# Designing a nanobody against an ABM domain-containing protein

Target sequence: MYIVNVPIQIKEGFKEQFVAGIKENASHAQNDESGCLQFNVIQDSNDSNRIWVYEVYKDEAAFAAHQQSPHYLKFRGMSDEWRADTSAQGAGRGCANIWPPDDDWS

Starting nanobody, numbered sequentially along its chain: QVQLQESGGGLVQPGGSLRLSCAASGFISSIPGIYWVRQAPEKGLEWVSTIVWSADETYYKDSVKGRFTVSRDNAKNTLYLQMNSLKPEDAAQYYCAKDDPDSDDYYGPSLRDLYRGQGTQVTVSS

Here is the predicted structure of the unmutated complex.
Amino acid sequence: MYIVNVPIQIKEGFKEQFVAGIKENASHAQNDESGCLQFNVIQDSNDSNRIWVYEVYKDEAAFAAHQQSPHYLKFRGMSDEWRADTSAQGAGRGCANIWPPDDDWS
Amino acid sequence: QVQLQESGGGLVQPGGSLRLSCAASGFISSIPGIYWVRQAPEKGLEWVSTIVWSADETYYKDSVKGRFTVSRDNAKNTLYLQMNSLKPEDAAQYYCAKDDPDSDDYYGPSLRDLYRGQGTQVTVSS
Repeated sequence: MYIVNVPIQIKEGFKEQFVAGIKENASHAQNDESGCLQFNVIQDSNDSNRIWVYEVYKDEAAFAAHQQSPHYLKFRGMSDEWRADTSAQGAGRGCANIWPPDDDWS
Repeated sequence: QVQLQESGGGLVQPGGSLRLSCAASGFISSIPGIYWVRQAPEKGLEWVSTIVWSADETYYKDSVKGRFTVSRDNAKNTLYLQMNSLKPEDAAQYYCAKDDPDSDDYYGPSLRDLYRGQGTQVTVSS
């Protein structure tokens, strides 16, 4: 499995637009991509402008296909001005699954 | 390796029209998504349009919707941005851009990190 587990900082005043856009992207990913196993959009209770995405793909090729999808490209272009430039640094894109074993996922 | 080159910028009066070109060195149809972006002096990069080649779909920033239109010429390997009813706020350096697969951005690269050409200047003056 190929896992994305990243925070996104939303620019002040753009939370409604960002949340609506990422929900649409997530819905299409789960409905239209056979390689997208899970797509959670999670709000930080201590910072209402911090959103986490937890995305699970069958493999790296499935994530690459997501990044080429119409719904991703739409959201990616539109949402750039809604994100703060101070997005978190470091890893979280391209994580490997350790537990539960990959074969137990369905 | 696909390279992008913008052209067609110039000086126009408010209400005027201009057509920008984005020429690719490879097959432009092999790029899943292309963006038009712009940058005014001393301002950040602004998204203008997303072109989804595989779905034959185009999305526009609300402030340009109805005034700007993307078209394509697969034979010339070129994308066009037709800009009508130009306003002073449209004055900027315009770029066409594609995703950079080597970016380490968490949820896709910032527009400033996208691979793009040199840009073409659009000036709107009364």

All structures and shifts in binding here are computed predictions, unconfirmed by measurement.

## 1. P109G

Q: After P109G, is the binder predicted to attach better?

A: Yes, and the change is kept. In CDR3, Pro109 rests against target Arg76 and makes a backbone hydrogen bond to it. Glycine only grazes target Asp80 and Arg83, while binder Leu114 now meets Arg76. A more flexible backbone may let the loop settle.

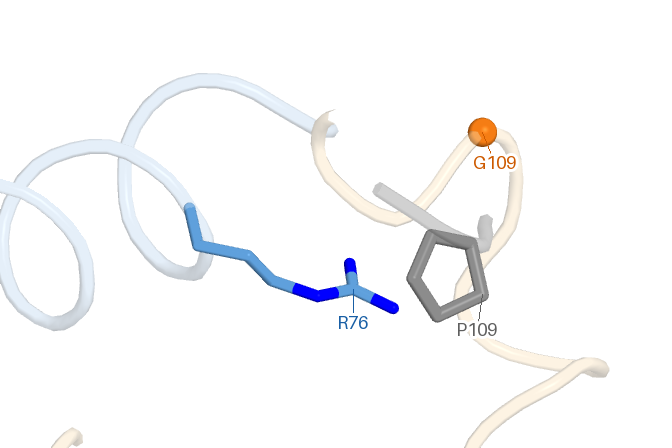
P109G, with the old side chain gray, the new residue orange and target Arg76 blue. Each close-up shows one of several predicted models, with close polar atoms joined by dashes; the text counts only contacts that most of the models share.

## 2. S103Q

Q: How would you describe the predicted impact of S103Q on binding?

A: Negligible, most likely, so Ser103 stays. This CDR3 position gains a backbone hydrogen bond to target Arg93 as binder Asp105 loses one, perhaps an even trade.

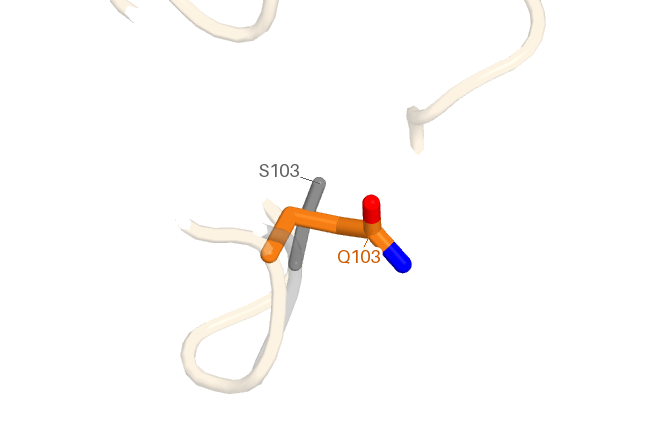
S103Q, with no target residue close enough to draw.

## 3. D104E

Q: What does D104E do to predicted affinity?

A: It leaves it about the same, and is dropped. Asp104 in CDR3 only brushes target Arg93, and the longer glutamate finds no lasting partner.

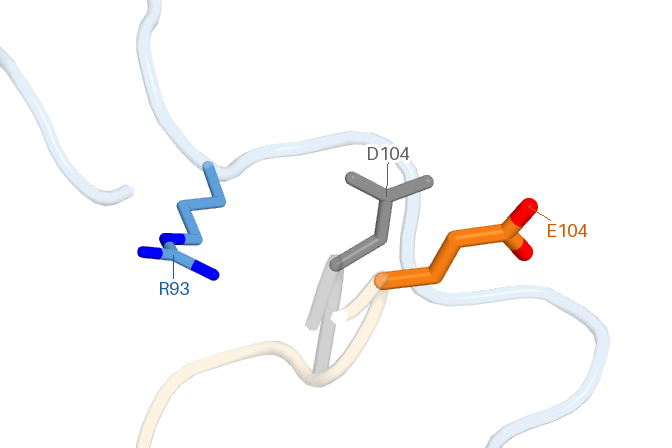
D104E beside target Arg93.

## 4. D104P and G108Y

Q: How do D104P and G108Y alter recognition of the target?

A: Predicted recognition improves, and both are kept. Gly108 hardly reaches the target, whereas Tyr108 nestles against its Ile8, Ile22, Tyr72 and Phe75, with hydrogen bonds to Asn25 and Arg83. Pro104 makes only glancing contact. The binder shifts, bringing its Tyr107 against target Val4. Filling a hydrophobic pocket plausibly helps, though neither change is tested alone.

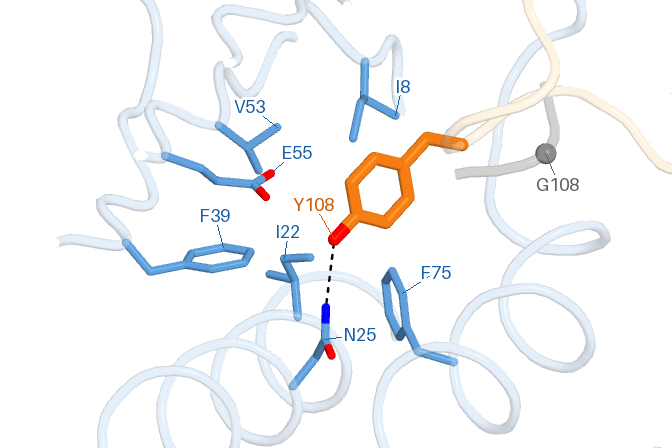
G108Y among target Ile8, Ile22, Asn25 and Phe75.

## 5. D113Y

Q: Is D113Y neutral as far as binding goes?

A: Yes, it is predicted to be neutral, so this variant is set aside. Neither side chain at this CDR3 position holds a contact with the target.

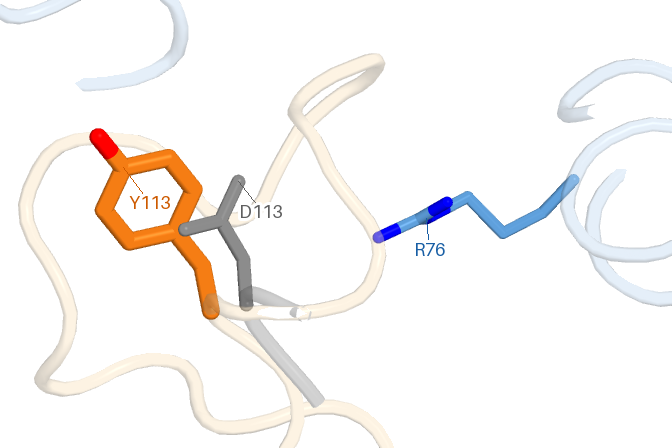
D113Y near target Arg76.

## 6. P32Y and Y106V

Q: Would you expect P32Y with Y106V to destabilise the complex?

A: Yes, the modelled complex is likely destabilised, and both are dropped. In CDR1, Tyr32 keeps proline's contact with target Gln68 and adds Gln67. In CDR3, Val106 gives up tyrosine's packing and hydrogen bond with Gln67 for a backbone bond to target Arg76. Either change could be responsible.

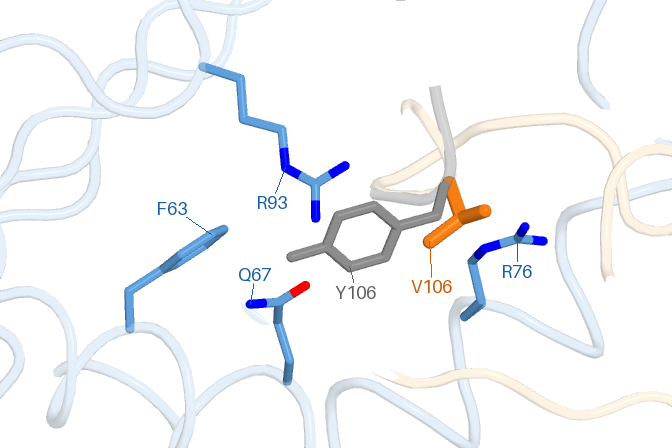
Y106V with target Phe63, Gln67, Arg76 and Arg93.

## 7. W53I

Q: With W53I, is the binder predicted to attach better than the best design so far?

A: Yes, and Ile53 is carried forward. Neither residue at this CDR2 position steadily touches the target. Binder Tyr59 gains contact with target Met78, but direct contacts do not explain the result.

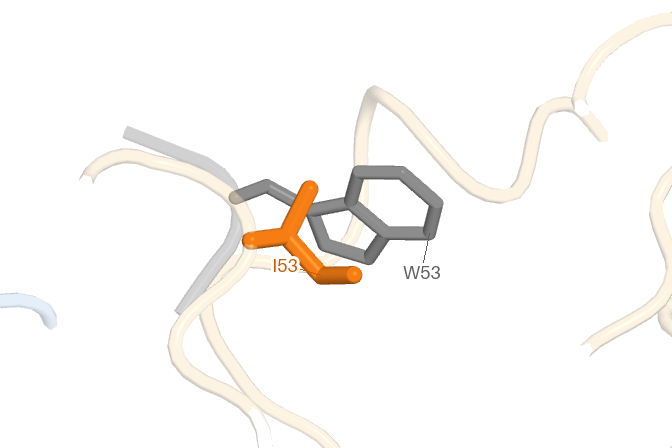
W53I, with no target residue within drawing range.

## 8. Y106S and D113Y

Q: What impact on binding is expected from Y106S with D113Y?

A: Positive, most likely, and both are kept. Ser106 trades tyrosine's contacts with target Gln67 for a backbone hydrogen bond to target Arg76, while position 113 still lacks a partner. Binder Pro104 settles against target Arg93, although binder Asp99 loses its salt bridge to Arg76. Since D113Y alone is neutral in an earlier design, serine is the likelier contributor, perhaps by easing crowding.

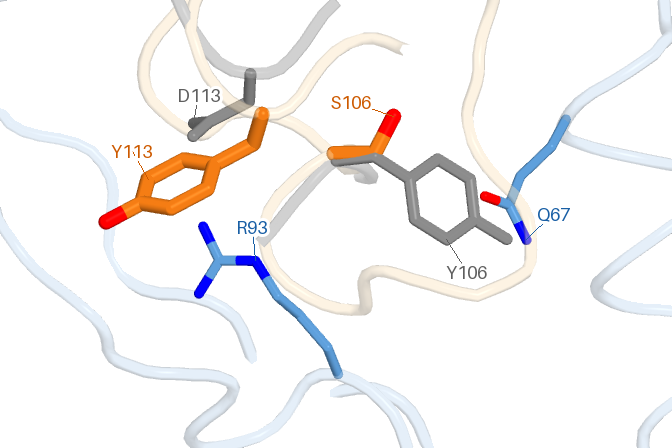
Y106S and D113Y with target Gln67 and Arg93.

## 9. D105N and S106Y

Q: What do D105N and S106Y do to affinity?

A: They reduce predicted affinity, and neither is kept. Asn105 lacks the charge for aspartate's salt bridge to target Arg93. Tyr106 regains target Gln67, but binder Pro104 no longer lies against Arg93. This fits a cost for bulk at 106 without isolating it.

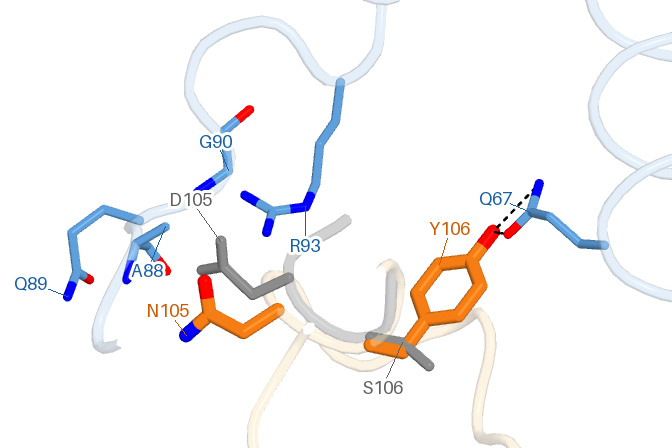
D105N and S106Y with target Gln67, Gln89, Gly90 and Arg93.

## 10. D99R and D105E

Q: How do D99R and D105E affect the way the binder recognises its target?

A: Predicted recognition worsens greatly, and both are dropped. In CDR3, Asp99 lightly touches several target residues, including Arg76, while Arg99 leans on target Gln67. Glu105 loses aspartate's bonds to target Gln89, Gly90 and Arg93. Positive charge near Arg76 may be unwelcome, but the two effects cannot be separated.

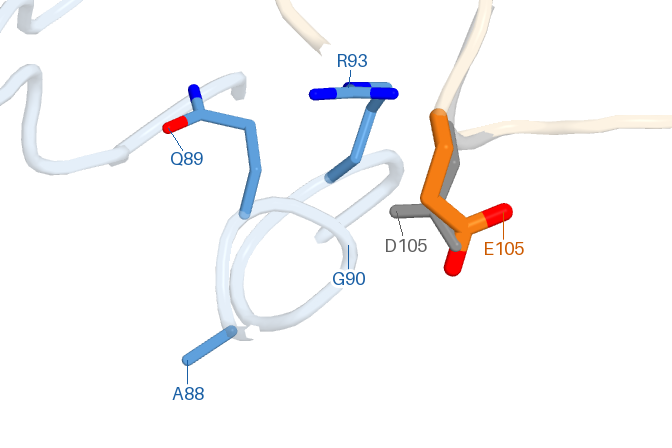
D105E beside target Ala88, Gln89, Gly90 and Arg93.

## 11. D105A

Q: Is D105A a neutral change for binding?

A: Yes, by prediction, so Asp105 stays. Alanine still touches target Gln89 but forfeits the hydrogen bonds and the salt bridge to target Arg93. These seem dispensable, or are offset as binder Pro104 meets target Gly90 and binder Tyr108 bonds to target Asn25.

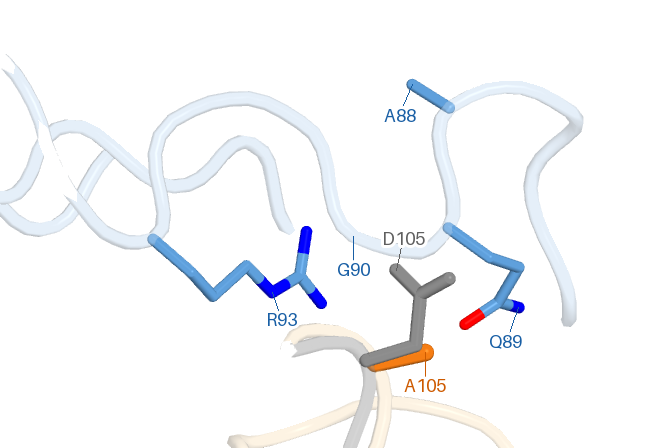
D105A beside target Ala88, Gln89, Gly90 and Arg93.

## 12. S106W

Q: Would you expect S106W to make the complex less stable?

A: Yes, that is the prediction, so Ser106 stays. Tryptophan reaches target Gln67 but loses the backbone bond to target Arg76, and binder Pro104 loses its hold on target Arg93. This single change supports the idea that bulk here disturbs the loop.

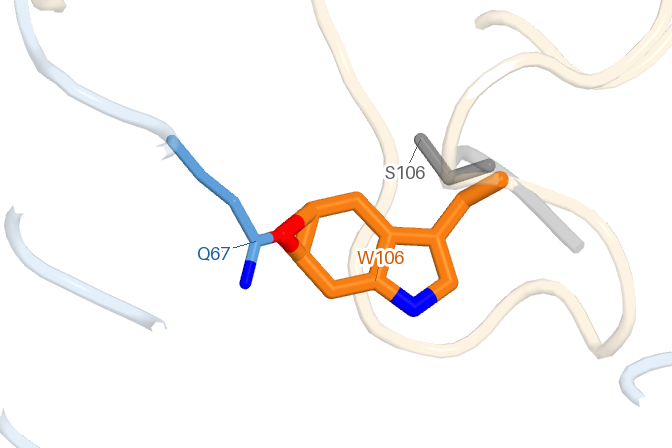
S106W beside target Gln67.

## 13. D99Q and P104D

Q: After D99Q and P104D, does the binder attach better?

A: No, it is predicted to attach less well, and both are dropped. Gln99 gains a hydrogen bond to target Tyr72, and Asp104 preserves proline's contacts with target Arg93. The contacts leave the decline unexplained.

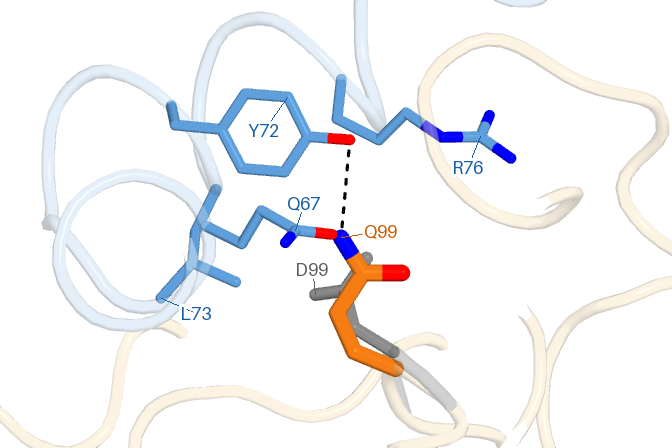
D99Q among target Gln67, Tyr72, Leu73 and Arg76.

## 14. D99L and Y107L

Q: How would you describe the impact of D99L with Y107L?

A: Strongly negative for predicted binding, so neither is kept. Tyr107 fills a pocket including target Val4, Val6, Phe63 and Tyr72, and hydrogen-bonds to target Glu55 and His66. Leu107, with no ring or hydroxyl, touches only target Gln67 and Arg93. That loss probably matters, though Leu99, now against target Arg76, may contribute.

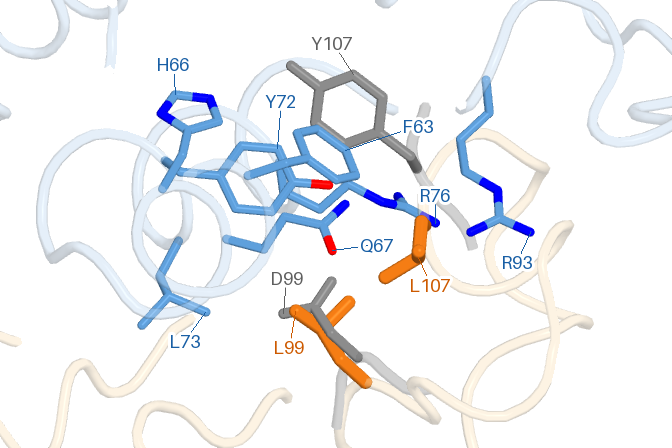
Y107L and D99L with target Phe63, His66, Gln67, Tyr72, Arg76 and Arg93.

## 15. Y108A and L111F

Q: What happens to affinity with Y108A and L111F?

A: Predicted affinity falls sharply, and both are dropped. Ala108 loses tyrosine's hold on target Ile8, Tyr72, Phe75, Arg76 and Arg83. Further along CDR3, Phe111 only skims target Asp80, where leucine sits snugly. Both losses may count.

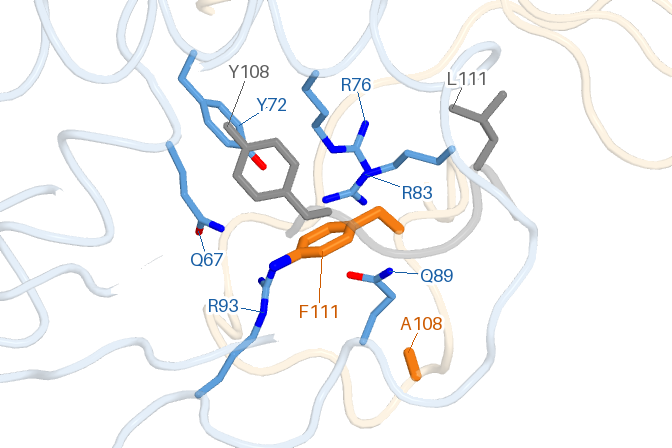
Y108A and L111F, with the old binder overlaid on the new pose, near target Tyr72, Arg76 and Arg83.

## 16. T58I

Q: How does T58I alter recognition?

A: Predicted recognition is essentially unchanged, so Thr58 stays. Neither threonine nor isoleucine at this CDR2 position engages the target steadily.

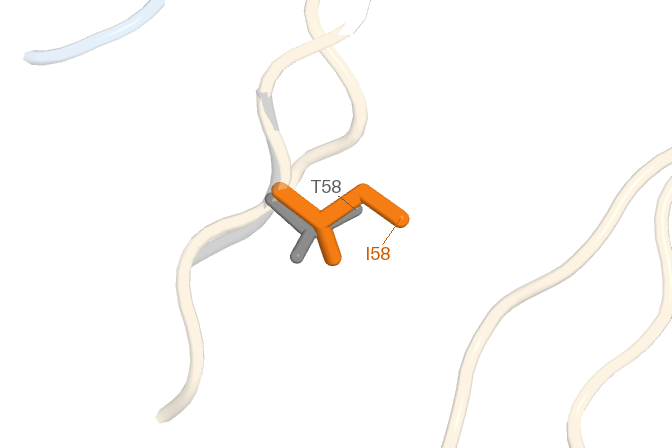
T58I, with no target residue near enough to show.

## 17. L111R

Q: Is L111R neutral as far as binding goes?

A: No, it is predicted to be highly detrimental, and is dropped. Leu111 lies against target Asp80, but arginine finds no stable contact despite its complementary charge. Binder Pro104 and Asp105 also lose bonds to target Arg93, suggesting that leucine helps seat the whole loop.

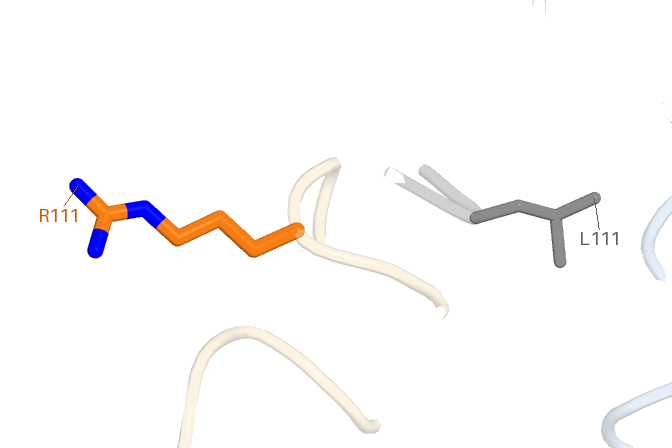
L111R, with the old binder overlaid on the new pose and no target residue close enough to draw.

## What this target wants from a binder

The best design overall carries W53I, D104P, Y106S, G108Y, P109G and D113Y. It is predicted to bind far better than the starting nanobody, with a confidently modelled interface.

Final sequence: QVQLQESGGGLVQPGGSLRLSCAASGFISSIPGIYWVRQAPEKGLEWVSTIVISADETYYKDSVKGRFTVSRDNAKNTLYLQMNSLKPEDAAQYYCAKDDPDSPDSYYGSLRYLYRGQGTQVTVSS

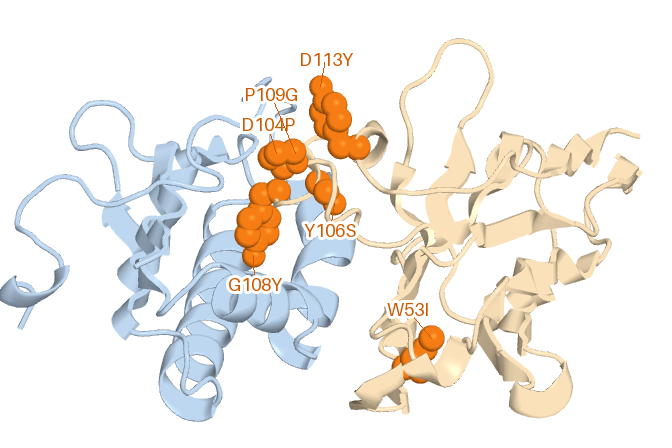
The final complex, with the target pale blue, the binder pale orange and side chains that differ from the start as orange spheres.

The predictions favor a CDR3 anchored by two tyrosines. Tyr107 combines hydrophobic packing with hydrogen bonds to target Glu55 and His66, while Tyr108 lies against target Ile8, Tyr72 and Phe75. Around them, the preferred residues are a small serine at 106, glycine at 109 and leucine at 111. Pro104 and Asp99 also appear worth keeping, though their evidence comes from paired changes.

Outside CDR3, binder Tyr35, Trp47, Val52 and Tyr59 cover the target's helical stretch from Pro70 to Met78, though no variant tests them. Isoleucine is favored over tryptophan at binder position 53, apparently indirectly.

In the binder, the predictions argue against large aromatics at 106, arginine at 111 and, judging from paired changes, shrinking either anchoring tyrosine. They give little reason to chase individual polar contacts, since even the salt bridge from binder Asp105 can go at little predicted cost.